# Shaping a nanobody against YloU

The target is the alkaline shock family protein YloU from Mesobacillus foraminis: MKEQGIQFGEKELFTAIRAIVIANSKDSEWFILSEGHAGEKIASIARSSFKGDGITVTFCSHEICIKLRIKARPGLTDLISKAKIFQEIIYQDIYHLTGVKTGRIDVTITGVDFR

The starting binder is a nanobody (VHH): QVQLVESGGGSVQAGGSLRLSCAASGTISSFHAVGWFRQAPGKEREGVAALIIEAGKTYYADSVKGRFTVSLDNAKNTVYLQMNSLKPEDTALYYCAALKEPTLRIFDPDKWDYWGQGTQVTVSA

The two are predicted to dock like this:
């Protein structure tokens, strides 16, 4: 299984992906991570599956699947269009910073952040 | 329809710099992305730089990272490509392009909707 054969590679790649997503979320005028609280620890939630800060990455045999849970900032319009741009940016940043082509990036808008 | 017109090409010695400009007839900030592609003789057109306008994010081919910078001046409705530390392998016809909709394949020429005529850049050893 991937965890045994490339274990420090998968966790390290998850950590890099998480850092990229967090950076884009912090800089975003549109979205914030739904479960992104300071200090949330990385958890292995299944074999070759890692979760932290509203980010889930699963390392399948032929692709890397990413699930993001985000909230919209108040007053944001064109949510679907902006979510697609956010998805594209995450894909491009991961590819251009790590050389890794991810597979599916699923984005779920869980609500509005009324802080 | 939008027309894109490149300028600023020319001949330069290796190590030199050039700045390409791309003037647009329509409002360029209304597109999803703008970018630069190039085609060397006998080779396929390849992506060089892209700017996702609304997000202000830029992406570069590995061969030009750290040397080339894409930017947009909304007031002048003009896209720029600053090319520094030029190498003979940068010799190519450079095209400005505009993209209407998001794509995961940002450097796939077939995904881009509008193209300029190209401007020649020649870098001598």

The site is mostly helical, running from the target's Lys82 to His96, with Asn24, Trp30 and the loop around Lys101 nearby. The nanobody meets it mainly through its three binding loops, CDR1, CDR2 and CDR3. Residues are numbered sequentially along each chain, not by an antibody scheme.

All structures and outcomes here are computed predictions, with no experiment behind them. Every substitution is in the binder, and each mutant is built from and compared with the baseline, the best design so far.

## Around the target's Asp93, Glu88 and Tyr91

Problem: The binder's Tyr59, in CDR2, lies against the target's Gln92, Asp93 and His96, and hydrogen-bonds to Asp93 and the Ile89 backbone. What does lysine in place of Tyr59 do?

Solution: Computed binding drops sharply, and the mutant cannot be placed reliably on the target. Lysine could pair with Asp93, but that probably cannot replace a rigid ring that both covers the helix and positions a hydroxyl.

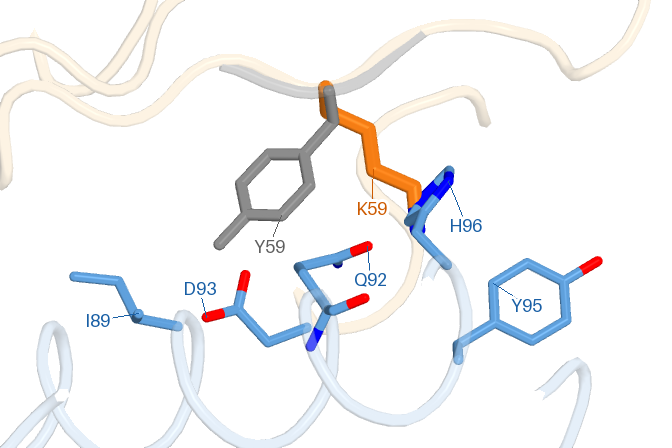
Lysine in place of Tyr59, overlaid on the baseline pose near the target's Ile89, Gln92, Asp93 and His96, with the old side chain gray, the new one orange and target residues blue. The close-ups each come from a single predicted structure, whose polar contacts are dashed; the text follows the consensus of the predictions, so the two can differ.

Problem: His32, in CDR1, touches the target's Ile85 and Glu88 and hydrogen-bonds to the latter, while Arg105, in CDR3, only grazes its Gln92. What follows from asparagine in place of His32 together with tryptophan in place of Arg105?

Solution: Predicted affinity increases, and this mutant becomes the baseline. Asn32 keeps the Glu88 bond, and Trp105 rests against the target's Tyr91. The binder's Pro102, Thr103 and Leu104 gain contacts, while Ala55 and Lys65 lose theirs. CDR3 seems better seated, though this comparison cannot divide the credit between the substitutions.

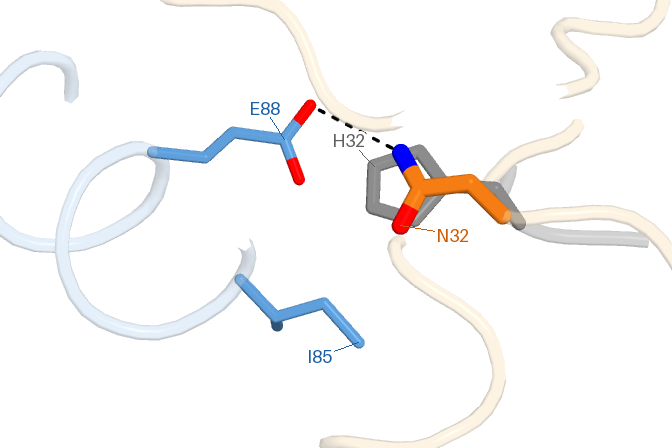
Asparagine in place of His32, beside the target's Ile85 and Glu88.

Problem: The binder's Trp105 now leans on the target's Tyr91. How does threonine in place of Trp105 fare?

Solution: Computed binding goes down. Thr105 only brushes Gln92, and the binder's Leu104 loses the target's Gln87. Threonine is probably too short to reach Tyr91.

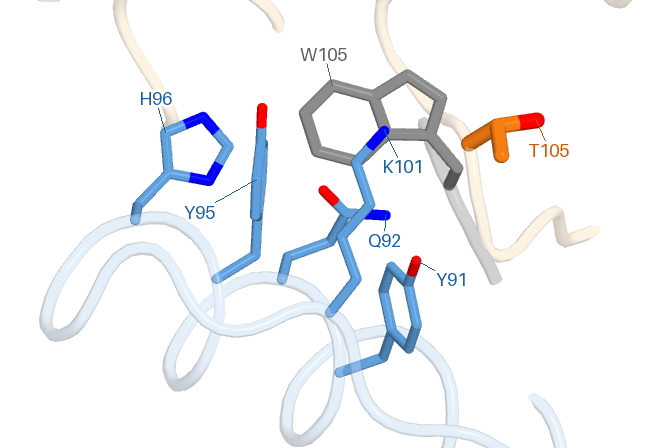
Threonine in place of Trp105, near the target's Tyr91, Gln92 and Tyr95.

Problem: Ile52, in CDR2, sits against the target's Glu88, and Trp105 against its Tyr91. What about valine in place of Ile52 plus asparagine in place of Trp105?

Solution: The pair decreases predicted affinity. Val52 hardly reaches Ile85 and Glu88, although Asn105 still touches Tyr91. The binder's Ala55 and Lys57 gain contacts, and Tyr59 loses its packing against Asp93. Both new side chains offer less surface, and either could be responsible.

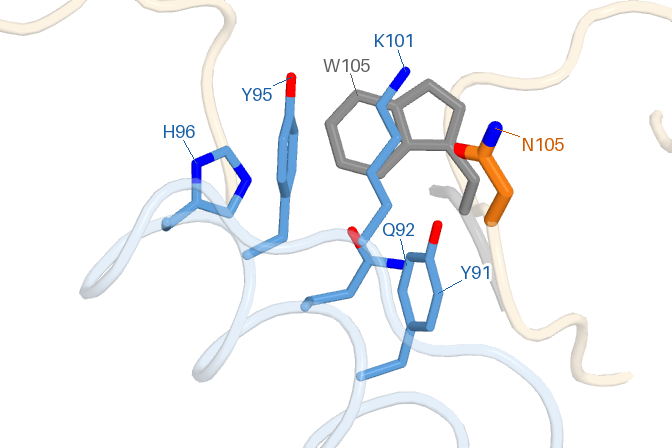
Asparagine in place of Trp105, near the target's Tyr91, Tyr95 and Lys101.

## The target's Lys82 and its Tyr91–His96 stretch

Problem: Glu54, in CDR2, forms a salt bridge with the target's Lys82 and lies against its Trp30 and Ile85. What is the effect of aspartate in place of Glu54?

Solution: Predicted affinity decreases steeply, and no dependable pose emerges. The charge is unchanged, so reach is the likely issue: one methylene fewer may compromise both the salt bridge and the packing.

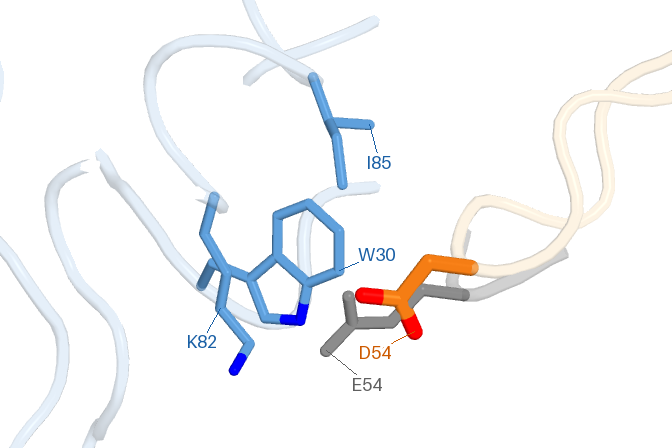
Aspartate in place of Glu54, with the target's Trp30, Lys82 and Ile85.

Problem: Trp105 contacts the target's Tyr91. With Asn32 retained, what does arginine in place of Trp105 do?

Solution: Computed binding goes down, with Arg105 again just skimming Gln92. This reversal isolates a contribution from tryptophan, and suggests that length alone cannot match a broad aromatic face.

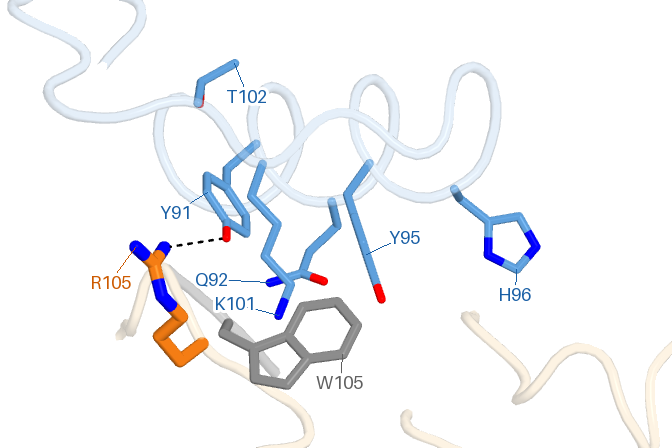
Arginine in place of Trp105, near the target's Tyr91, Gln92 and Lys101.

Problem: In the baseline, Phe107 of CDR3 makes only glancing contact with the target's His96. What happens with arginine in place of Phe107?

Solution: There is a large decrease in predicted affinity, and the pose becomes uncertain. So small a contact does not explain this. Positive charge may be unwelcome near the target's Lys101, or the loop may change shape.

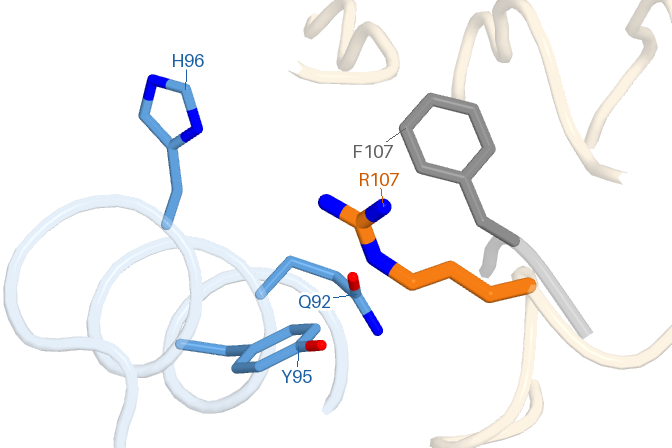
Arginine in place of Phe107, near the target's Gln92, Tyr95 and His96.

Problem: Starting from the same light contact with His96, what does glutamate in place of Phe107 do?

Solution: Computed binding is about the same, so Phe107 stays. Glu107 hydrogen-bonds to the target's Tyr91 and Gln92 and touches Tyr95, while the binder's Ile106 picks up Glu88. The cost of stripping water from a carboxylate may cancel these gains.

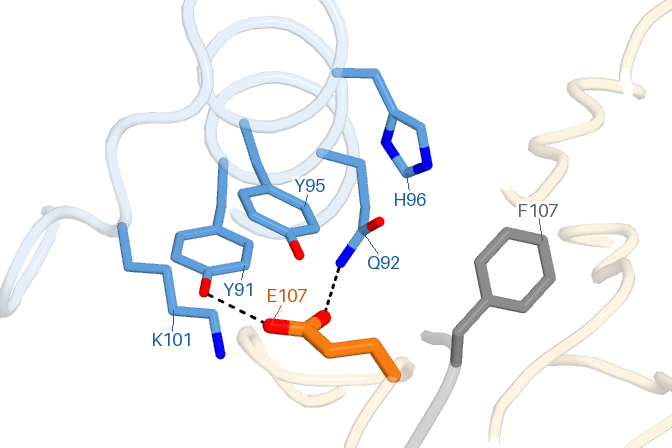
Glutamate in place of Phe107, with the target's Tyr91, Gln92 and Tyr95.

Problem: Tyr59 covers the target's Gln92, Asp93 and His96, bonding to Asp93 and the Ile89 backbone. How does asparagine in place of Tyr59 compare?

Solution: Computed binding falls a long way, leaving no trustworthy pose. Asparagine can form hydrogen bonds but, like lysine, has no ring, which again points to tyrosine's combination of shape and polarity.

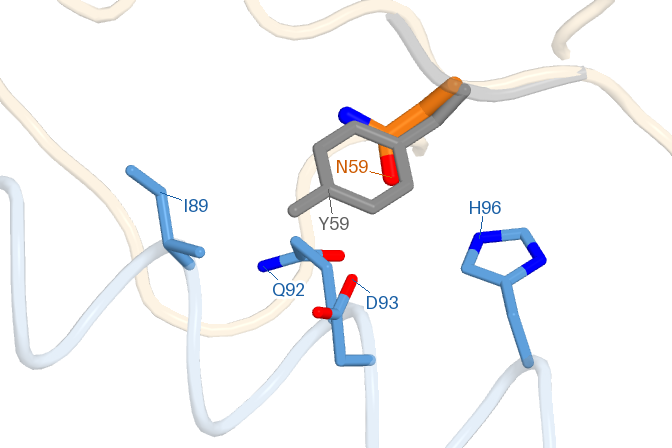
Asparagine in place of Tyr59, overlaid on the baseline pose near the target's Ile89, Gln92, Asp93 and His96.

Problem: Ile106, in CDR3, meets the target's Gln92 through both packing and a backbone hydrogen bond. What comes of leucine in place of Ile106?

Solution: Predicted affinity decreases. Leu106 still touches Gln92 and the binder's Ala55 reaches Ile89, but two backbone bonds disappear, from position 106 to Gln92 and from the binder's Thr103 to Glu88. Isoleucine's branch near the backbone may help hold the loop in shape.

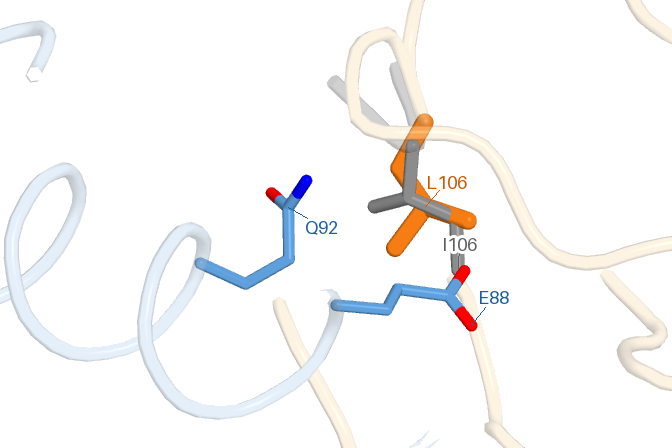
Leucine in place of Ile106, beside the target's Glu88 and Gln92.

## CDR2 beside the target's Ile89

Problem: The binder's Lys57 lies along the target's Ile89 and forms a salt bridge with its Asp93. What does arginine in place of Lys57 do?

Solution: Computed binding goes up, and Arg57 joins the baseline. It keeps both contacts and adds a hydrogen bond to the target's Asn24. Its broad guanidinium group probably serves two partners more easily than lysine's amine does.

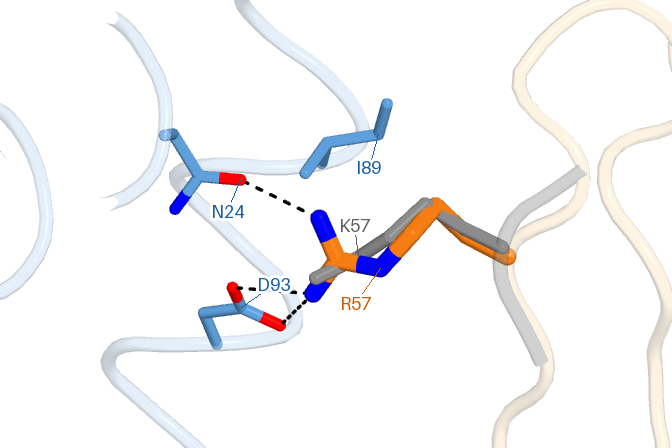
Arginine in place of Lys57, with the target's Asn24, Ile89 and Asp93.

Problem: Ile52 rests on the target's Glu88. How does leucine in place of Ile52 fare?

Solution: The result is a decrease in predicted affinity, even though Leu52 touches both Glu88 and Ile89. The contacts do not explain it, but the different branching may fit less comfortably.

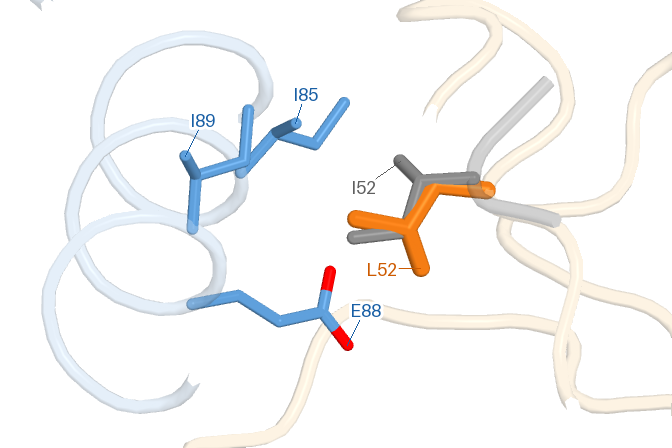
Leucine in place of Ile52, near the target's Ile85, Glu88 and Ile89.

## CDR3 and the neighboring loops

Problem: The binder's Leu104 lies against the target's Gln87 and Tyr91, and its backbone bonds to Gln92. What follows from arginine in place of Leu104?

Solution: Predicted affinity increases, making this mutant the baseline. The arginine gives up Gln87, keeps the other contacts and adds a hydrogen bond to Tyr91. A long chain with a positive tip may suit the tyrosine ring and nearby Glu88.

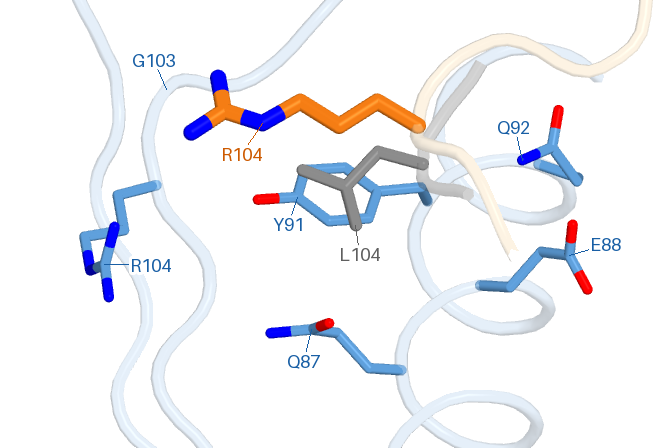
Arginine in place of Leu104, with the target's Gln87, Glu88, Tyr91 and Gln92.

Problem: The binder's Asn32 hydrogen-bonds to the target's Glu88. What is the effect of aspartate in place of Asn32?

Solution: Computed binding hardly moves, and Asn32 is kept. Asp32 trades the bond for a like charge close to Glu88, which would normally be costly. The contacts leave this tolerance unexplained.

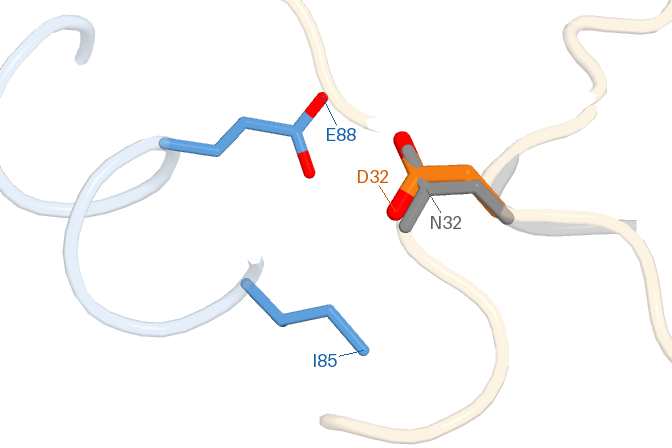
Aspartate in place of Asn32, beside the target's Ile85 and Glu88.

Problem: The binder's Arg104 touches and hydrogen-bonds to the target's Tyr91, with a backbone bond to Gln92. What about lysine in place of Arg104?

Solution: Predicted affinity is essentially unchanged, and arginine stays. Lys104 loses only the hydrogen bond to Tyr91, so a flexible, positive side chain probably matters more than that bond.

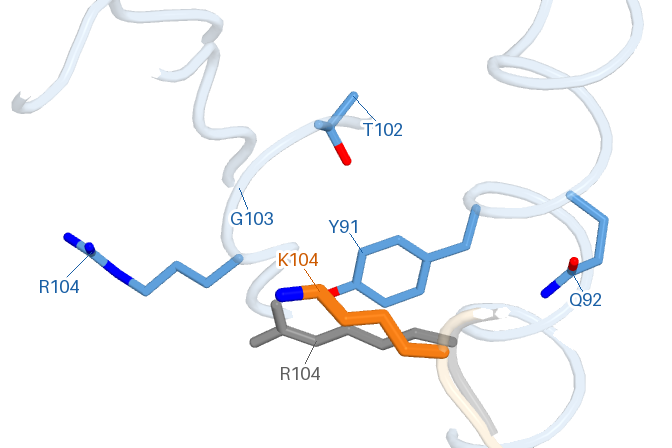
Lysine in place of the binder's Arg104, near the target's Tyr91 and Gln92.

Problem: Given those same contacts with Tyr91 and Gln92, what does tyrosine in place of the binder's Arg104 do?

Solution: Computed binding goes down sharply. Tyr104 retains the same contacts as lysine, so they cannot account for the difference. Uncharged leucine did less well than arginine too, and a rigid ring may add a poor fit to the missing charge.

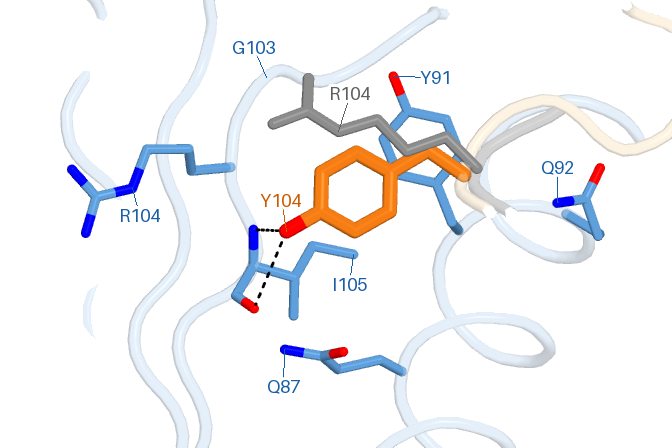
Tyrosine in place of the binder's Arg104, near the target's Gln87, Tyr91 and Gln92.

Problem: In the current baseline, Trp105 spans the target's Tyr91, Tyr95 and Lys101. What happens with serine in place of Trp105?

Solution: Predicted affinity decreases greatly. Ser105 scarcely meets Gln92, and the binder's Thr103 and Ile106 lose backbone bonds to Glu88 and Gln92. Its Arg104 shifts its hydrogen bonding from Tyr91 to the backbone of the target's Thr102 and Gly103, and Ala55 gains Ile89. Tryptophan appears to anchor the whole loop.

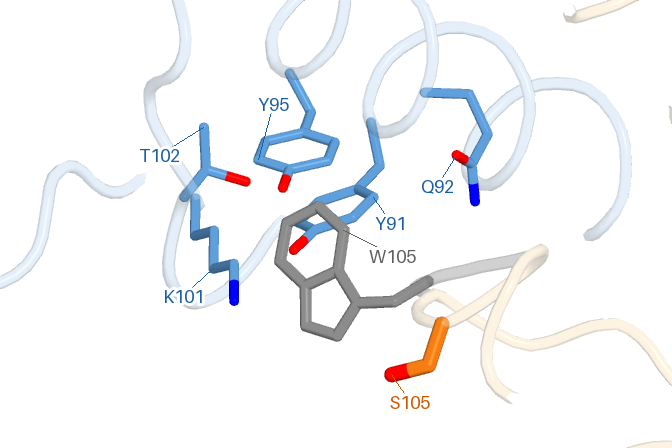
Serine in place of Trp105, near the target's Tyr91, Tyr95 and Lys101.

Problem: Ala55, in CDR2, grazes the target's Trp30, Ile85 and Ile89, while Ile106 touches Gln92 and bonds to it through the backbone. What comes of glutamate in place of Ala55 with phenylalanine in place of Ile106?

Solution: Computed binding falls steeply, and neither substitution is kept. Glu55 lies against Trp30 and Ile89, and Phe106 adds Glu88 to its Gln92 contacts. The target's Ile89 gains the binder's Ile52 but loses Arg57. A charge on a hydrophobic patch or extra bulk in CDR3 could be the cause, but the two cannot be separated.

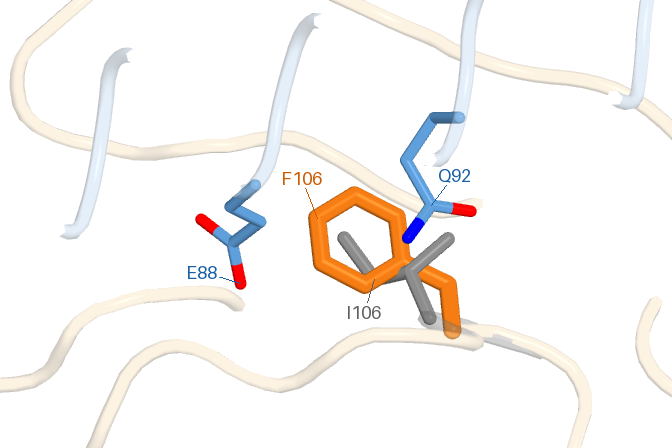
Phenylalanine in place of Ile106, beside the target's Glu88 and Gln92.

## What the target wants

The best design carries Asn32, Arg57, Arg104 and Trp105. Its predicted affinity is far above that of the start, and its interface is modelled with confidence.

Final sequence: QVQLVESGGGSVQAGGSLRLSCAASGTISSFNAVGWFRQAPGKEREGVAALIIEAGRTYYADSVKGRFTVSLDNAKNTVYLQMNSLKPEDTALYYCAALKEPTRWIFDPDKWDYWGQGTQVTVSA

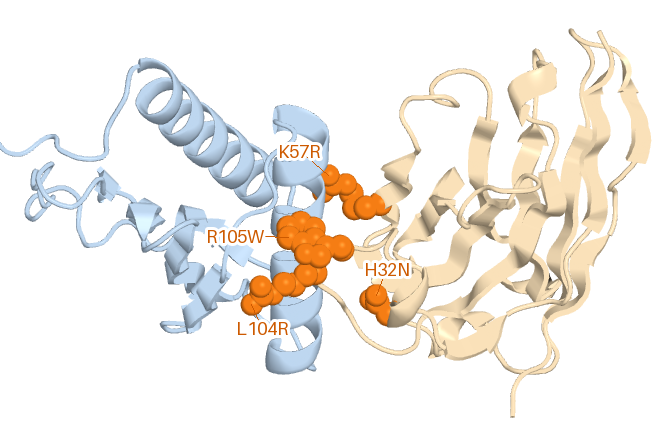
The final complex, with the target pale blue, the binder pale orange and side chains that differ from the start as orange spheres.

In CDR2, the predictions favor tyrosine at 59 over the target's Gln92 and Asp93, glutamate at 54 to reach Lys82, arginine at 57 to link Asp93 and Asn24, and isoleucine at 52 against Glu88.

In CDR3, they favor tryptophan at 105 across the target's Tyr91, Tyr95 and Lys101, and arginine or lysine at 104. Isoleucine at 106 accompanies a set of backbone bonds from the loop to Glu88 and Gln92. Position 107 accepts phenylalanine or glutamate, and position 32 in CDR1 accepts asparagine or aspartate.

The predictions argue against removing the rings at 59 or 105, shortening the acid at 54, and placing leucine at 52 or 106, tyrosine at 104 or arginine at 107. Extra contacts alone do not reliably raise computed binding, and side-chain reach, shape and charge appear to be better guides.